Client: A methionine sits on a strand at this site, with lysine-bearing loops nearby. The target is a bacterial OmpR/PhoB-type domain-containing protein, and the binder is a nanobody.

The target sequence is: MSMKDMDYQLHGFMIGKEIHFDIDNGRIYRLPASGTERSFIFGSIFFNGTMLQLFIYLLLHARHKKVTKDELLKNVWEENNLIPSTQRLWQVLNNLNKKLHLLGLPGDFILNMKGSGYIINYVDVTPIYYRISDLSLTSGREKE

The starting nanobody is: EVQLVESGGGLVQAGGSLRLSCVASGITLSGDILAWYRQPPGNERDWVATIYDDYTYYADSVKGRFTVSRDNAKNTLYLQMNSLEPEDTATYYCWDRSNDIWGQGTLVTVSS

A model of the two together, with the target as the first chain:
């Protein structure tokens, strides 16, 4: 057993140097550079429902190997009691990619490997964990 | 030793064309996900194009002007750049995603 068996909880991801995906609040944003016009234009982008679950799944499972269409339909739709559909998967992926592009991420961030599956086509993706014991040391409300 | 080496950059007038090459040694590019990126002076590295098998993907800013291709027999990735604009001025890098290896870059300067 390794340190992975301790009380760690995934909080989100850093994507590149400046983009933070906050799973708890369902939002992604570029960390602000003080006073830049880009900060005014590209505030937080919120994900909801199936798009959030799809992005989490891809970041967890598609960084080092491809994930198949059937795997996505099962784990993002069927496991959440939704009717799976290839057309719906395509629509959600297309909209997700458009949102990521607004943050300055490349258009092939989620690469459709035509007939083979999907991969996160970006290497600098770092999961962020916090230890559950560290959360117990904070007083007051920590919702943000 | 594993290397990617870009070449073909240079000075060109707006409206002109250049063909960049990225030659691999120590690895085989066939079957890999390959990409071109560029870094304009003073800016972050921007995605340009990706090729996987026979499928190609382009940034909106270069679609219709740039063409990515590869020659597996020569172990070489290409970027054909047409209708160049001053905004295309950058150091261009090739990237082998499958091995996570970058080349050292080739400078393209487009004068108005």
């Amino acid at each position: 057993m390794s340190m992975k068996d301790m009380d760690y909880q995934l909080h989100g991801f850093m994507i590149g140097k400046e983009i933070h995906f906050d799973i708890d609040n369902g939002r992604i944003y570029r960390l602000p550079a003080s006073g830049t016009e880009r900060s005014f234009i590209f505030g937080s982008i919120f994900f909801n429902g199936t798009m959030l679950q799809l992005f989490i799944y891809l970041l967890l499972h598609a960084r080092h190997k491809k994930v198949t269409k059937d795997e996505l339909l099962k784990n993002v739709w069927e496991e959440n009691n939704l009717i799976p559909s290839t057309q719906r998967l395509w629509q959600v992926l297309n909209n997700l990619n458009k949102k990521l592009h607004l943050l300055g991420l490349p258009g092939d961030f989620i690469l459709n490997m035509k007939g083979s599956g999907y991969i996160i086509n970006y290497v600098d993706v770092t999961p962020i964990y916090y230890r559950i014991s560290d959360l117990s040391l904070t007083s007051g409300r920590e919702k943000e | 030793e594993v290397q990617l080496v870009e070449s073909g950059g240079g000075l060109v007038q707006a409206g002109g064309s250049l063909r960049l090459s990225c030659v691999a040694s120590g690895i085989t590019l066939s079957g890999d996900i390959l990409a071109w990126y560029r870094q304009p002076p003073g800016n972050e590295r921007d995605w340009v194009a990706t090729i996987y098998d026979d499928y190609t993907y382009y940034a909106d800013s270069v679609k219709g002007r740039f063409t990515v291709s590869r020659d597996n027999a020569k172990n070489t990735l290409y970027l054909q750049m047409n209708s160049l604009e001053p905004e295309d001025t950058a150091t261009y890098y090739c990237w082998d995603r499958s091995n996570d290896i970058w080349g050292q870059g080739t400078l393209v300067t487009v004068s108005s």

How do they meet?

Consultant: The binder's Ile33 and Tyr52 rest against that methionine, Met113. Its Trp47, Tyr57 and Trp95 touch target Asp108, Leu111 and Val123 respectively, and its Arg97 hydrogen-bonds to target backbone. Numbering is sequential along each chain, with no antibody scheme. All structures and binding effects here come from computation, not measurement.

Client: The first step combines Asp32→Asn in CDR1 with Trp95→Val in CDR3. What happens?

Consultant: Asp32 has no stable contact, while Trp95 leans on target Val123. Predicted binding is stronger, and this becomes the current lead. Neither new residue steadily touches the target, but binder Tyr37 and Tyr57 gain hydrogen bonds to the backbone of target Asn121 and Lys114 respectively. Removing the bulky ring may let the binder settle differently, though either change could be responsible.

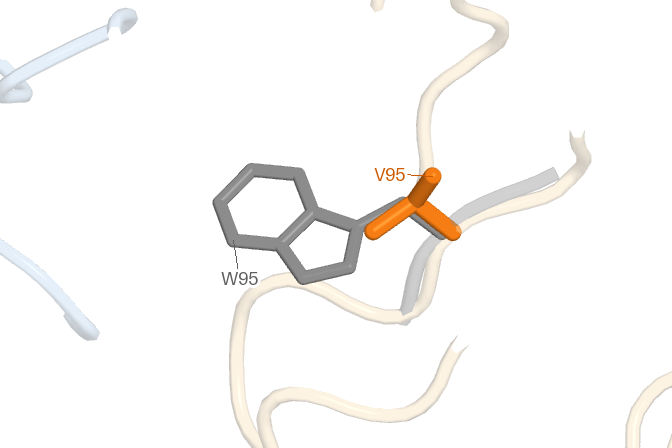
Trp95→Val, with the old binder laid onto the new pose, shows the old side chain in gray and the new in orange; target residues, blue in close-ups, are too distant to appear. Each close-up shows one of several predicted models, with close polar atoms joined by dashes; the description keeps to bonds found in a majority of the models.

Client: What about Tyr57→Gln with Asp100→Pro?

Consultant: Tyr57, in CDR2, now touches target Met113 besides bonding to the Lys114 backbone, and Asp100 lies against target His64. The pair is far less likely to bind, by the model, and is dropped. No reliable pose emerges. Either the lost ring or a proline constraining CDR3 could be the cause.

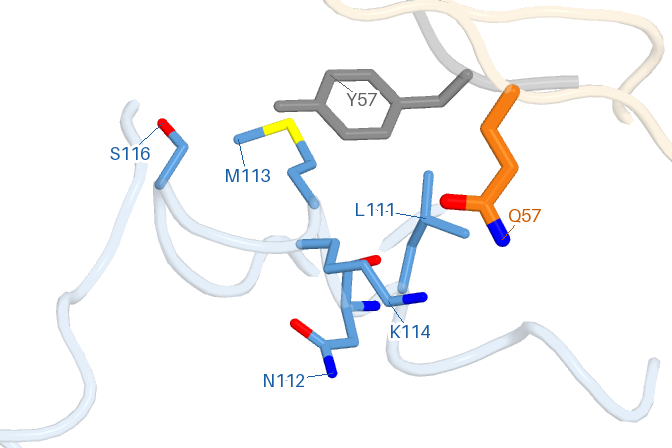
Tyr57→Gln is shown with target Leu111, Met113 and Lys114.

Client: And Tyr57→Leu with Arg97→His?

Consultant: Tyr57 has those same contacts. Arg97 hydrogen-bonds to the backbone of target Arg63, Ile120 and Asn121, touches Val123, and uses its own backbone to bond to His64. Predicted binding is far weaker, so the current lead stays. The binder cannot be placed with confidence; histidine may lack the reach for those backbone groups, but its effect is not isolated.

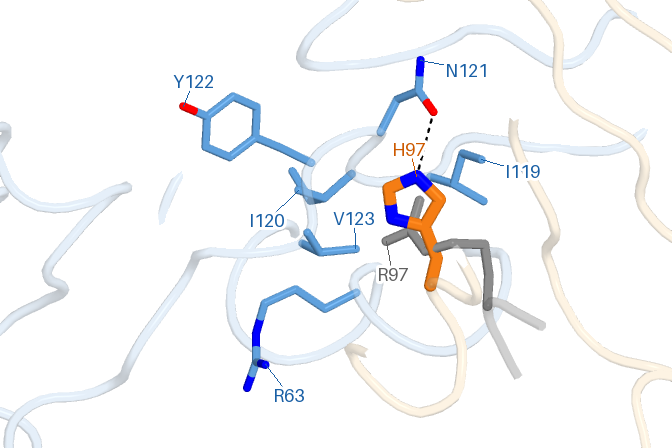
Arg97→His appears beside target Arg63, Ile120, Asn121 and Val123.

Client: How do Arg97→Tyr and Asp100→Tyr fare together?

Consultant: These replace the arginine bridging target Arg63 and Ile120 and the aspartate beside target His64. The variant is predicted to bind much worse and is set aside. There is no dependable structure to inspect, though two added rings might crowd CDR3.

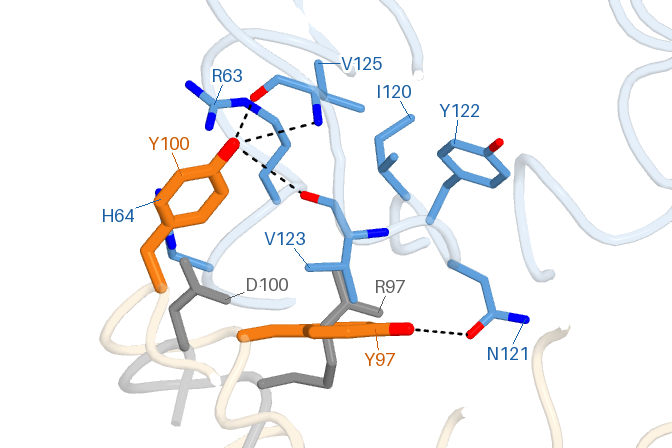
Arg97→Tyr and Asp100→Tyr are drawn with target Arg63, His64, Ile120 and Val123.

Client: What does Tyr57→Gln do alongside Arg97→Asn?

Consultant: Both old residues bond to target backbone, Tyr57 at Lys114 and Arg97 at Arg63, Ile120 and Asn121. By the model, binding is far less likely, and neither change is kept. The pose is unresolved. Asparagine can donate hydrogen bonds but may be too short, and the glutamine could also contribute.

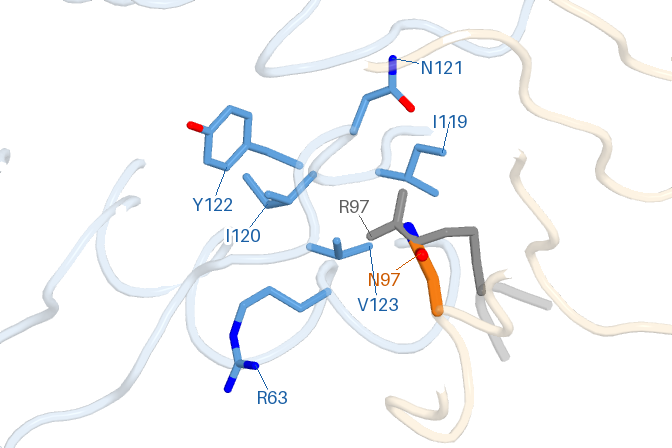
Arg97→Asn is shown near target Arg63, Ile120 and Asn121.

Client: What about Tyr55→Ser alone?

Consultant: Tyr55 rests on target Gly115. Predicted binding is about the same, and the current lead keeps its tyrosine. Serine makes no lasting contact, and binder Tyr57 loses its bond to target Lys114, which suggests that neither interaction matters much in this design.

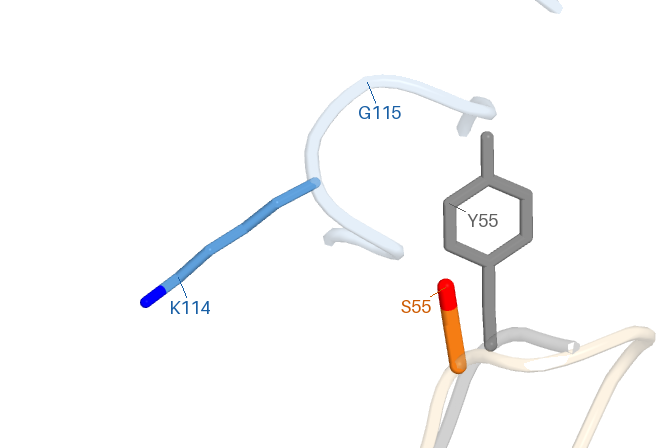
Tyr55→Ser appears with target Lys114 and Gly115.

Client: And Tyr57→Ile with Arg97→Leu?

Consultant: Tyr57 meets target Met113 and Lys114, while Arg97 ties into the backbone around target Arg63 and Ile120. This pair is predicted to bind far more weakly and is discarded. No trustworthy pose is available. Leucine's side chain cannot hydrogen-bond, a plausible cost that cannot be separated from the isoleucine's effect.

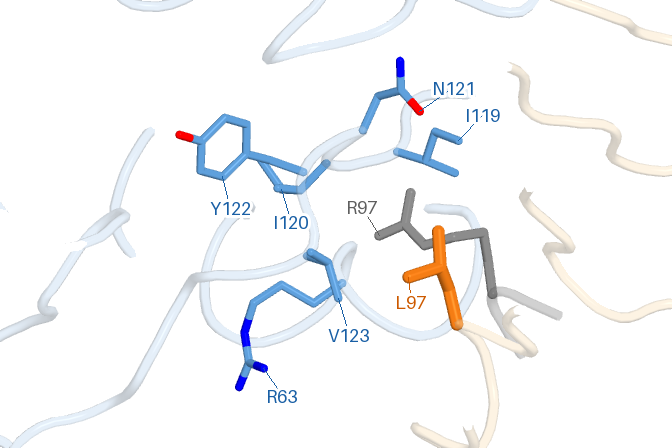
Arg97→Leu is drawn among target Arg63, Ile119, Ile120 and Val123.

Client: What if Arg97→Tyr comes by itself?

Consultant: Arginine starts with its backbone bonds and its contact with target Val123. Predicted binding is weaker, so the current lead holds. Tyrosine bonds to the backbone of target Ala62, Arg63 and Ile120 and lies against Arg63, His64 and Ile119. Those contacts look reasonable and don't readily explain the loss, although the ones to target Asn121 and Val123 are gone.

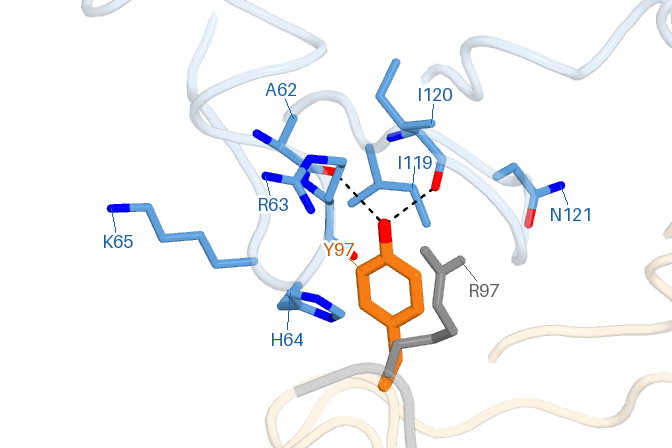
Arg97→Tyr is shown with target Ala62, Arg63, His64, Ile119 and Ile120.

Client: How about Arg97→Lys with Asp100→Leu?

Consultant: Arg97 holds the target backbone, and Asp100 touches target His64. The model makes this variant much less likely to bind, and it is not kept. Its placement is uncertain. Lysine preserves the charge but lacks arginine's flat spread of hydrogen-bond donors, while leucine removes a polar group; either might matter.

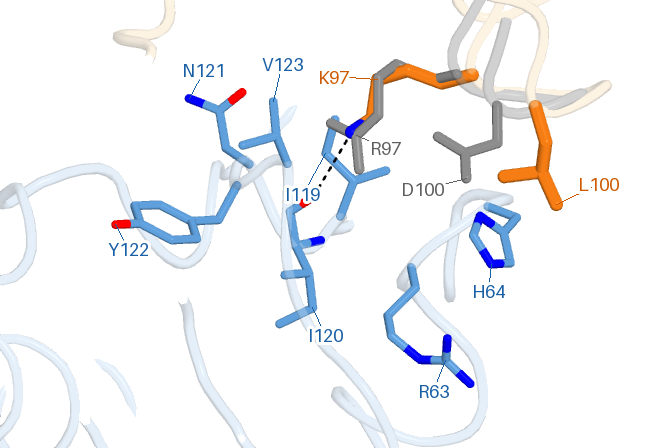
Arg97→Lys and Asp100→Leu appear beside target Arg63, His64 and Ile120.

Client: And Arg97→Gln with Asp100→Thr?

Consultant: The same contacts are at stake, including Arg97's bonds to target Arg63, Ile120 and Asn121. This design is predicted to bind more tightly and becomes the current lead. Gln97 keeps the bonds to target Arg63, His64 and Ile120 and still touches Val123, while Thr100 only grazes target His64.

Elsewhere, binder Tyr37 moves its hydrogen bonding from target Asn121 to the Val123 backbone. Binder Ile33 gains target His64, binder Arg45 forms a salt bridge with target Asp124, and binder Trp47 leaves target Leu111. A neutral amide apparently suffices at position 97, though the gain belongs to the pair.

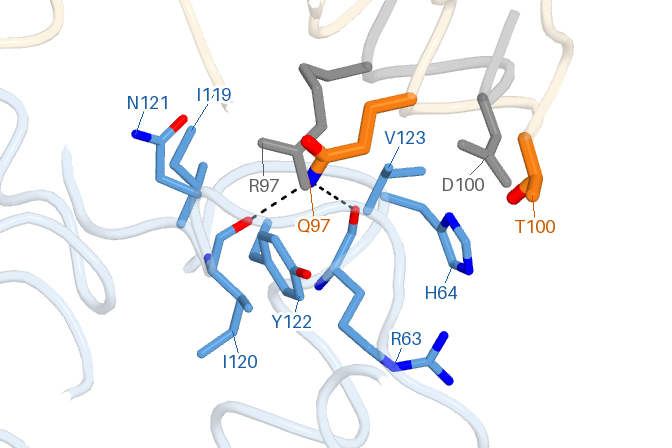
Arg97→Gln and Asp100→Thr are drawn with target Arg63, His64, Ile120 and Val123.

Client: What does Val95→Trp, restoring the starting residue, do here?

Consultant: Val95 only brushes target Val123. Predicted binding is far weaker with tryptophan, so valine stays. The ring presses against Val123 and binder Thr100 meets target His64, but the newly gained contacts of binder Ile33, Tyr37 and Arg45 disappear. Bulk here seems to improve local packing at the expense of the wider fit.

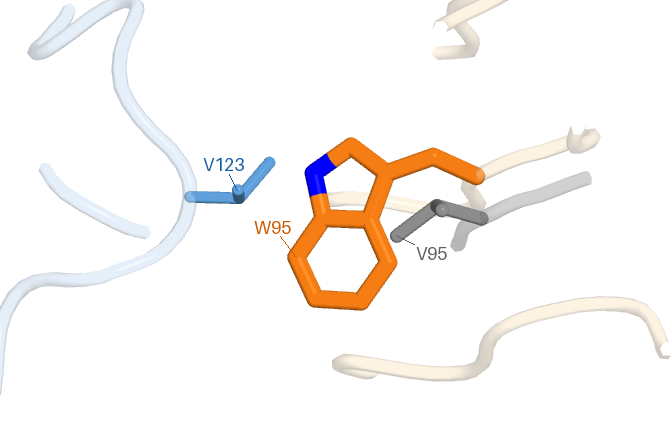
Val95→Trp is shown next to target Val123.

Client: What about Tyr52→Leu with Gln97→Tyr?

Consultant: Tyr52 bonds to the backbone of target Lys66 and nestles against Lys66, Met113 and Ile119. Gln97 bridges target Arg63 and Ile120. The variant is predicted to bind worse and is dropped. Leu52 loses the hydrogen bond and target Ile119. Tyr97 gives up the bridge and bonds to target Asn121, while the backbone of binder Ser98 loses its bond to target His64. Losses at either position could account for the result.

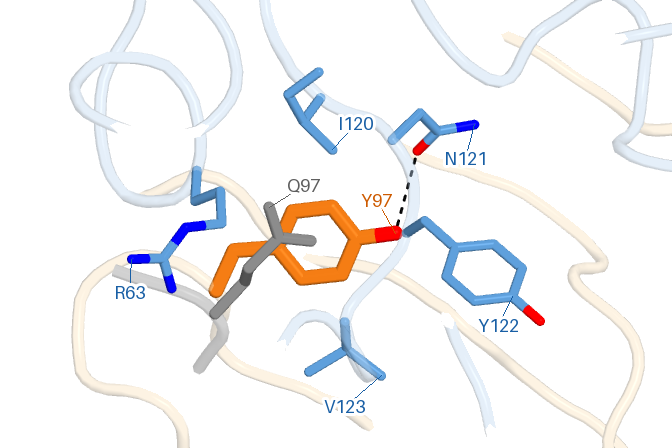
Gln97→Tyr appears with target Arg63, Ile120, Asn121 and Val123.

Client: And Tyr52→Ala alone?

Consultant: That removes the ring lying across target Lys66, Met113 and Ile119. Binding is less likely, by the model, so Tyr52 remains. Alanine reaches only Met113. Binder Asp53 gains a salt bridge to target Lys66 and a hydrogen bond to Ser116, but binder Ile33, Arg45 and Tyr55 lose contacts. The new polar interactions apparently cannot make up for the tyrosine.

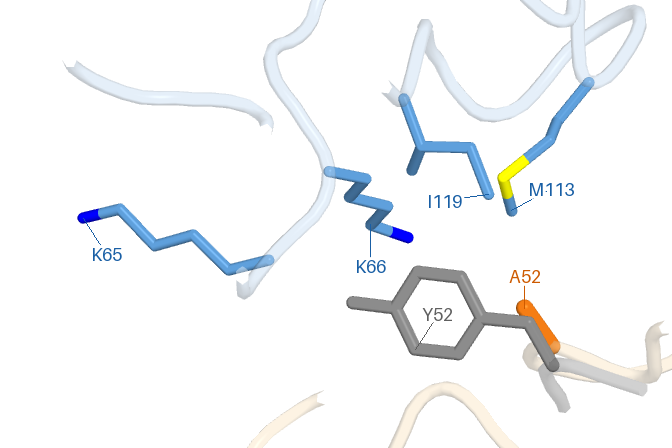
Tyr52→Ala is drawn with target Lys65, Lys66, Met113 and Ile119.

Client: How does Tyr52→Leu combine with Val95→Trp?

Consultant: Tyr52 occupies that same patch, and Val95 sits at the edge of target Val123. The combination is predicted to bind far worse, leaving the current lead in place. It yields no convincing pose, consistent with the harm tryptophan does alone; leucine's share is unknown.

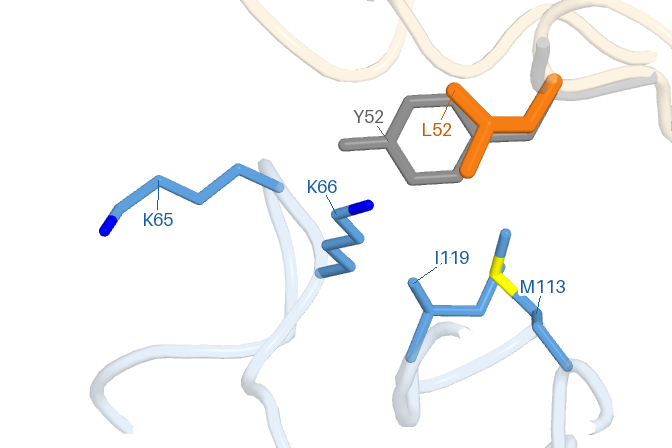
Tyr52→Leu, with the variant laid onto the earlier design's pose, is shown near target Lys66, Met113 and Ile119.

Client: What happens with Ser98→Asp?

Consultant: Ser98 hydrogen-bonds with target His64, in an arrangement involving the backbone of each. Predicted binding is much weaker, and serine is retained. Without a reliable pose I can only infer that a larger, charged side chain, normally unable to donate a hydrogen bond, fits poorly against that backbone.

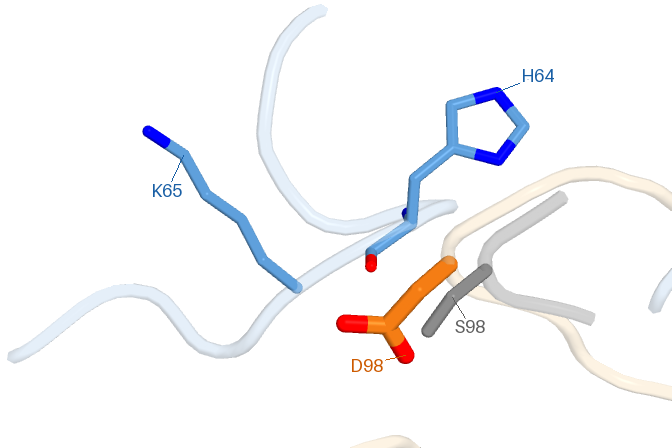
Ser98→Asp appears beside target His64 and Lys65.

Client: And Ile33→Val with Thr100→Val?

Consultant: Ile33 is tucked against target His64, Lys65 and Ile119, whereas Thr100 hardly reaches His64. The pair is far less likely to bind, by the model, and is rejected. No clear pose forms. Trimming isoleucine may leave a gap, but losing threonine's hydroxyl could matter too.

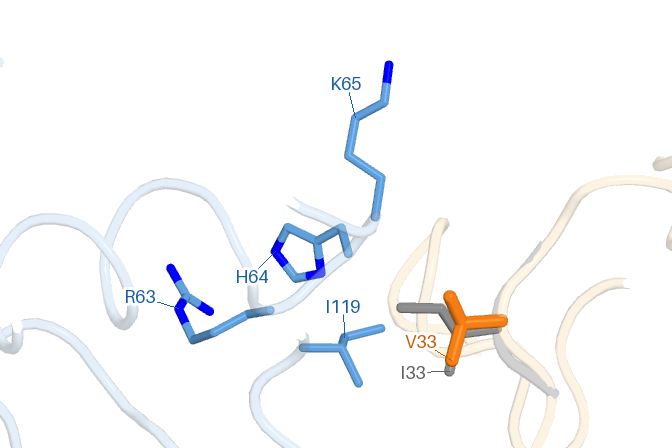
Ile33→Val is drawn with target His64, Lys65 and Ile119.

Client: What does Tyr57→Val do?

Consultant: In the current lead, Tyr57 lies on target Leu111 and Met113. The variant is predicted to bind far more tightly and takes over as the current lead. Val57 sits against target Asp108 and Leu111, and binder Glu44 gains a contact with target Lys17. A compact hydrophobic side chain may let the surfaces fit more closely. Glutamine, leucine and isoleucine appear here only alongside CDR3 changes, so their poor outcomes don't show that valine alone can work.

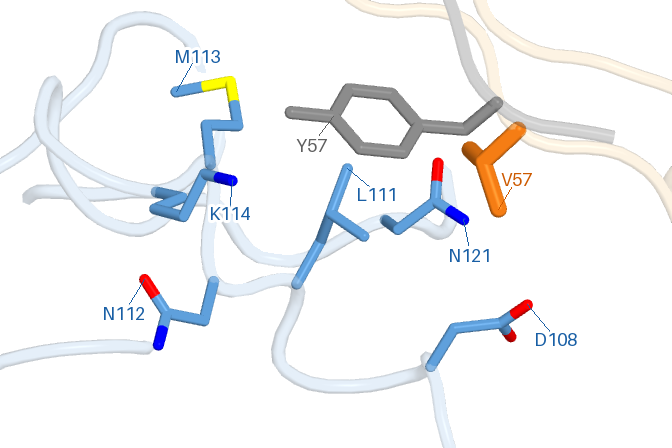
Tyr57→Val is shown with target Asp108, Leu111 and Met113.

Client: Which design is best overall?

Consultant: That one, carrying Asp32→Asn, Tyr57→Val, Trp95→Val, Arg97→Gln and Asp100→Thr. It is predicted to bind far better than the start, with a confidently modelled interface.

Its sequence is: EVQLVESGGGLVQAGGSLRLSCVASGITLSGNILAWYRQPPGNERDWVATIYDDYTVYADSVKGRFTVSRDNAKNTLYLQMNSLEPEDTATYYCVDQSNTIWGQGTLVTVSS

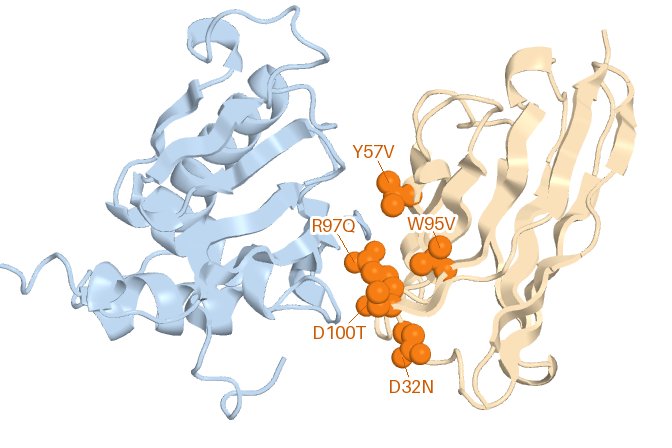
The whole final complex shows the target in pale blue and the binder in pale orange, with side chains that differ from the start as orange spheres.

Client: So what does this target want from a binder?

Consultant: The predictions favor hydrogen bonds to the target's backbone, surrounded by well-sized packing groups. In CDR3, that means glutamine at 97 spanning target Arg63 and Ile120, and a small serine at 98 against target His64. In CDR2, they favor tyrosine at 52, which bonds to target Lys66 while covering Met113 and Ile119. Compact valines suit position 57, by target Leu111, and position 95, by target Val123.

Binder Ile33 and the framework's Tyr37, Trp47 and Trp102 add packing, though no step isolates their roles. Position 55 seems tolerant in the earlier design where it is varied.

The predictions argue against tryptophan at 95, aspartate at 98, tyrosine at 97 and cutting away the ring at 52. They also favor judging a change by the whole interface, since a side chain can gain contacts of its own while predicted binding weakens.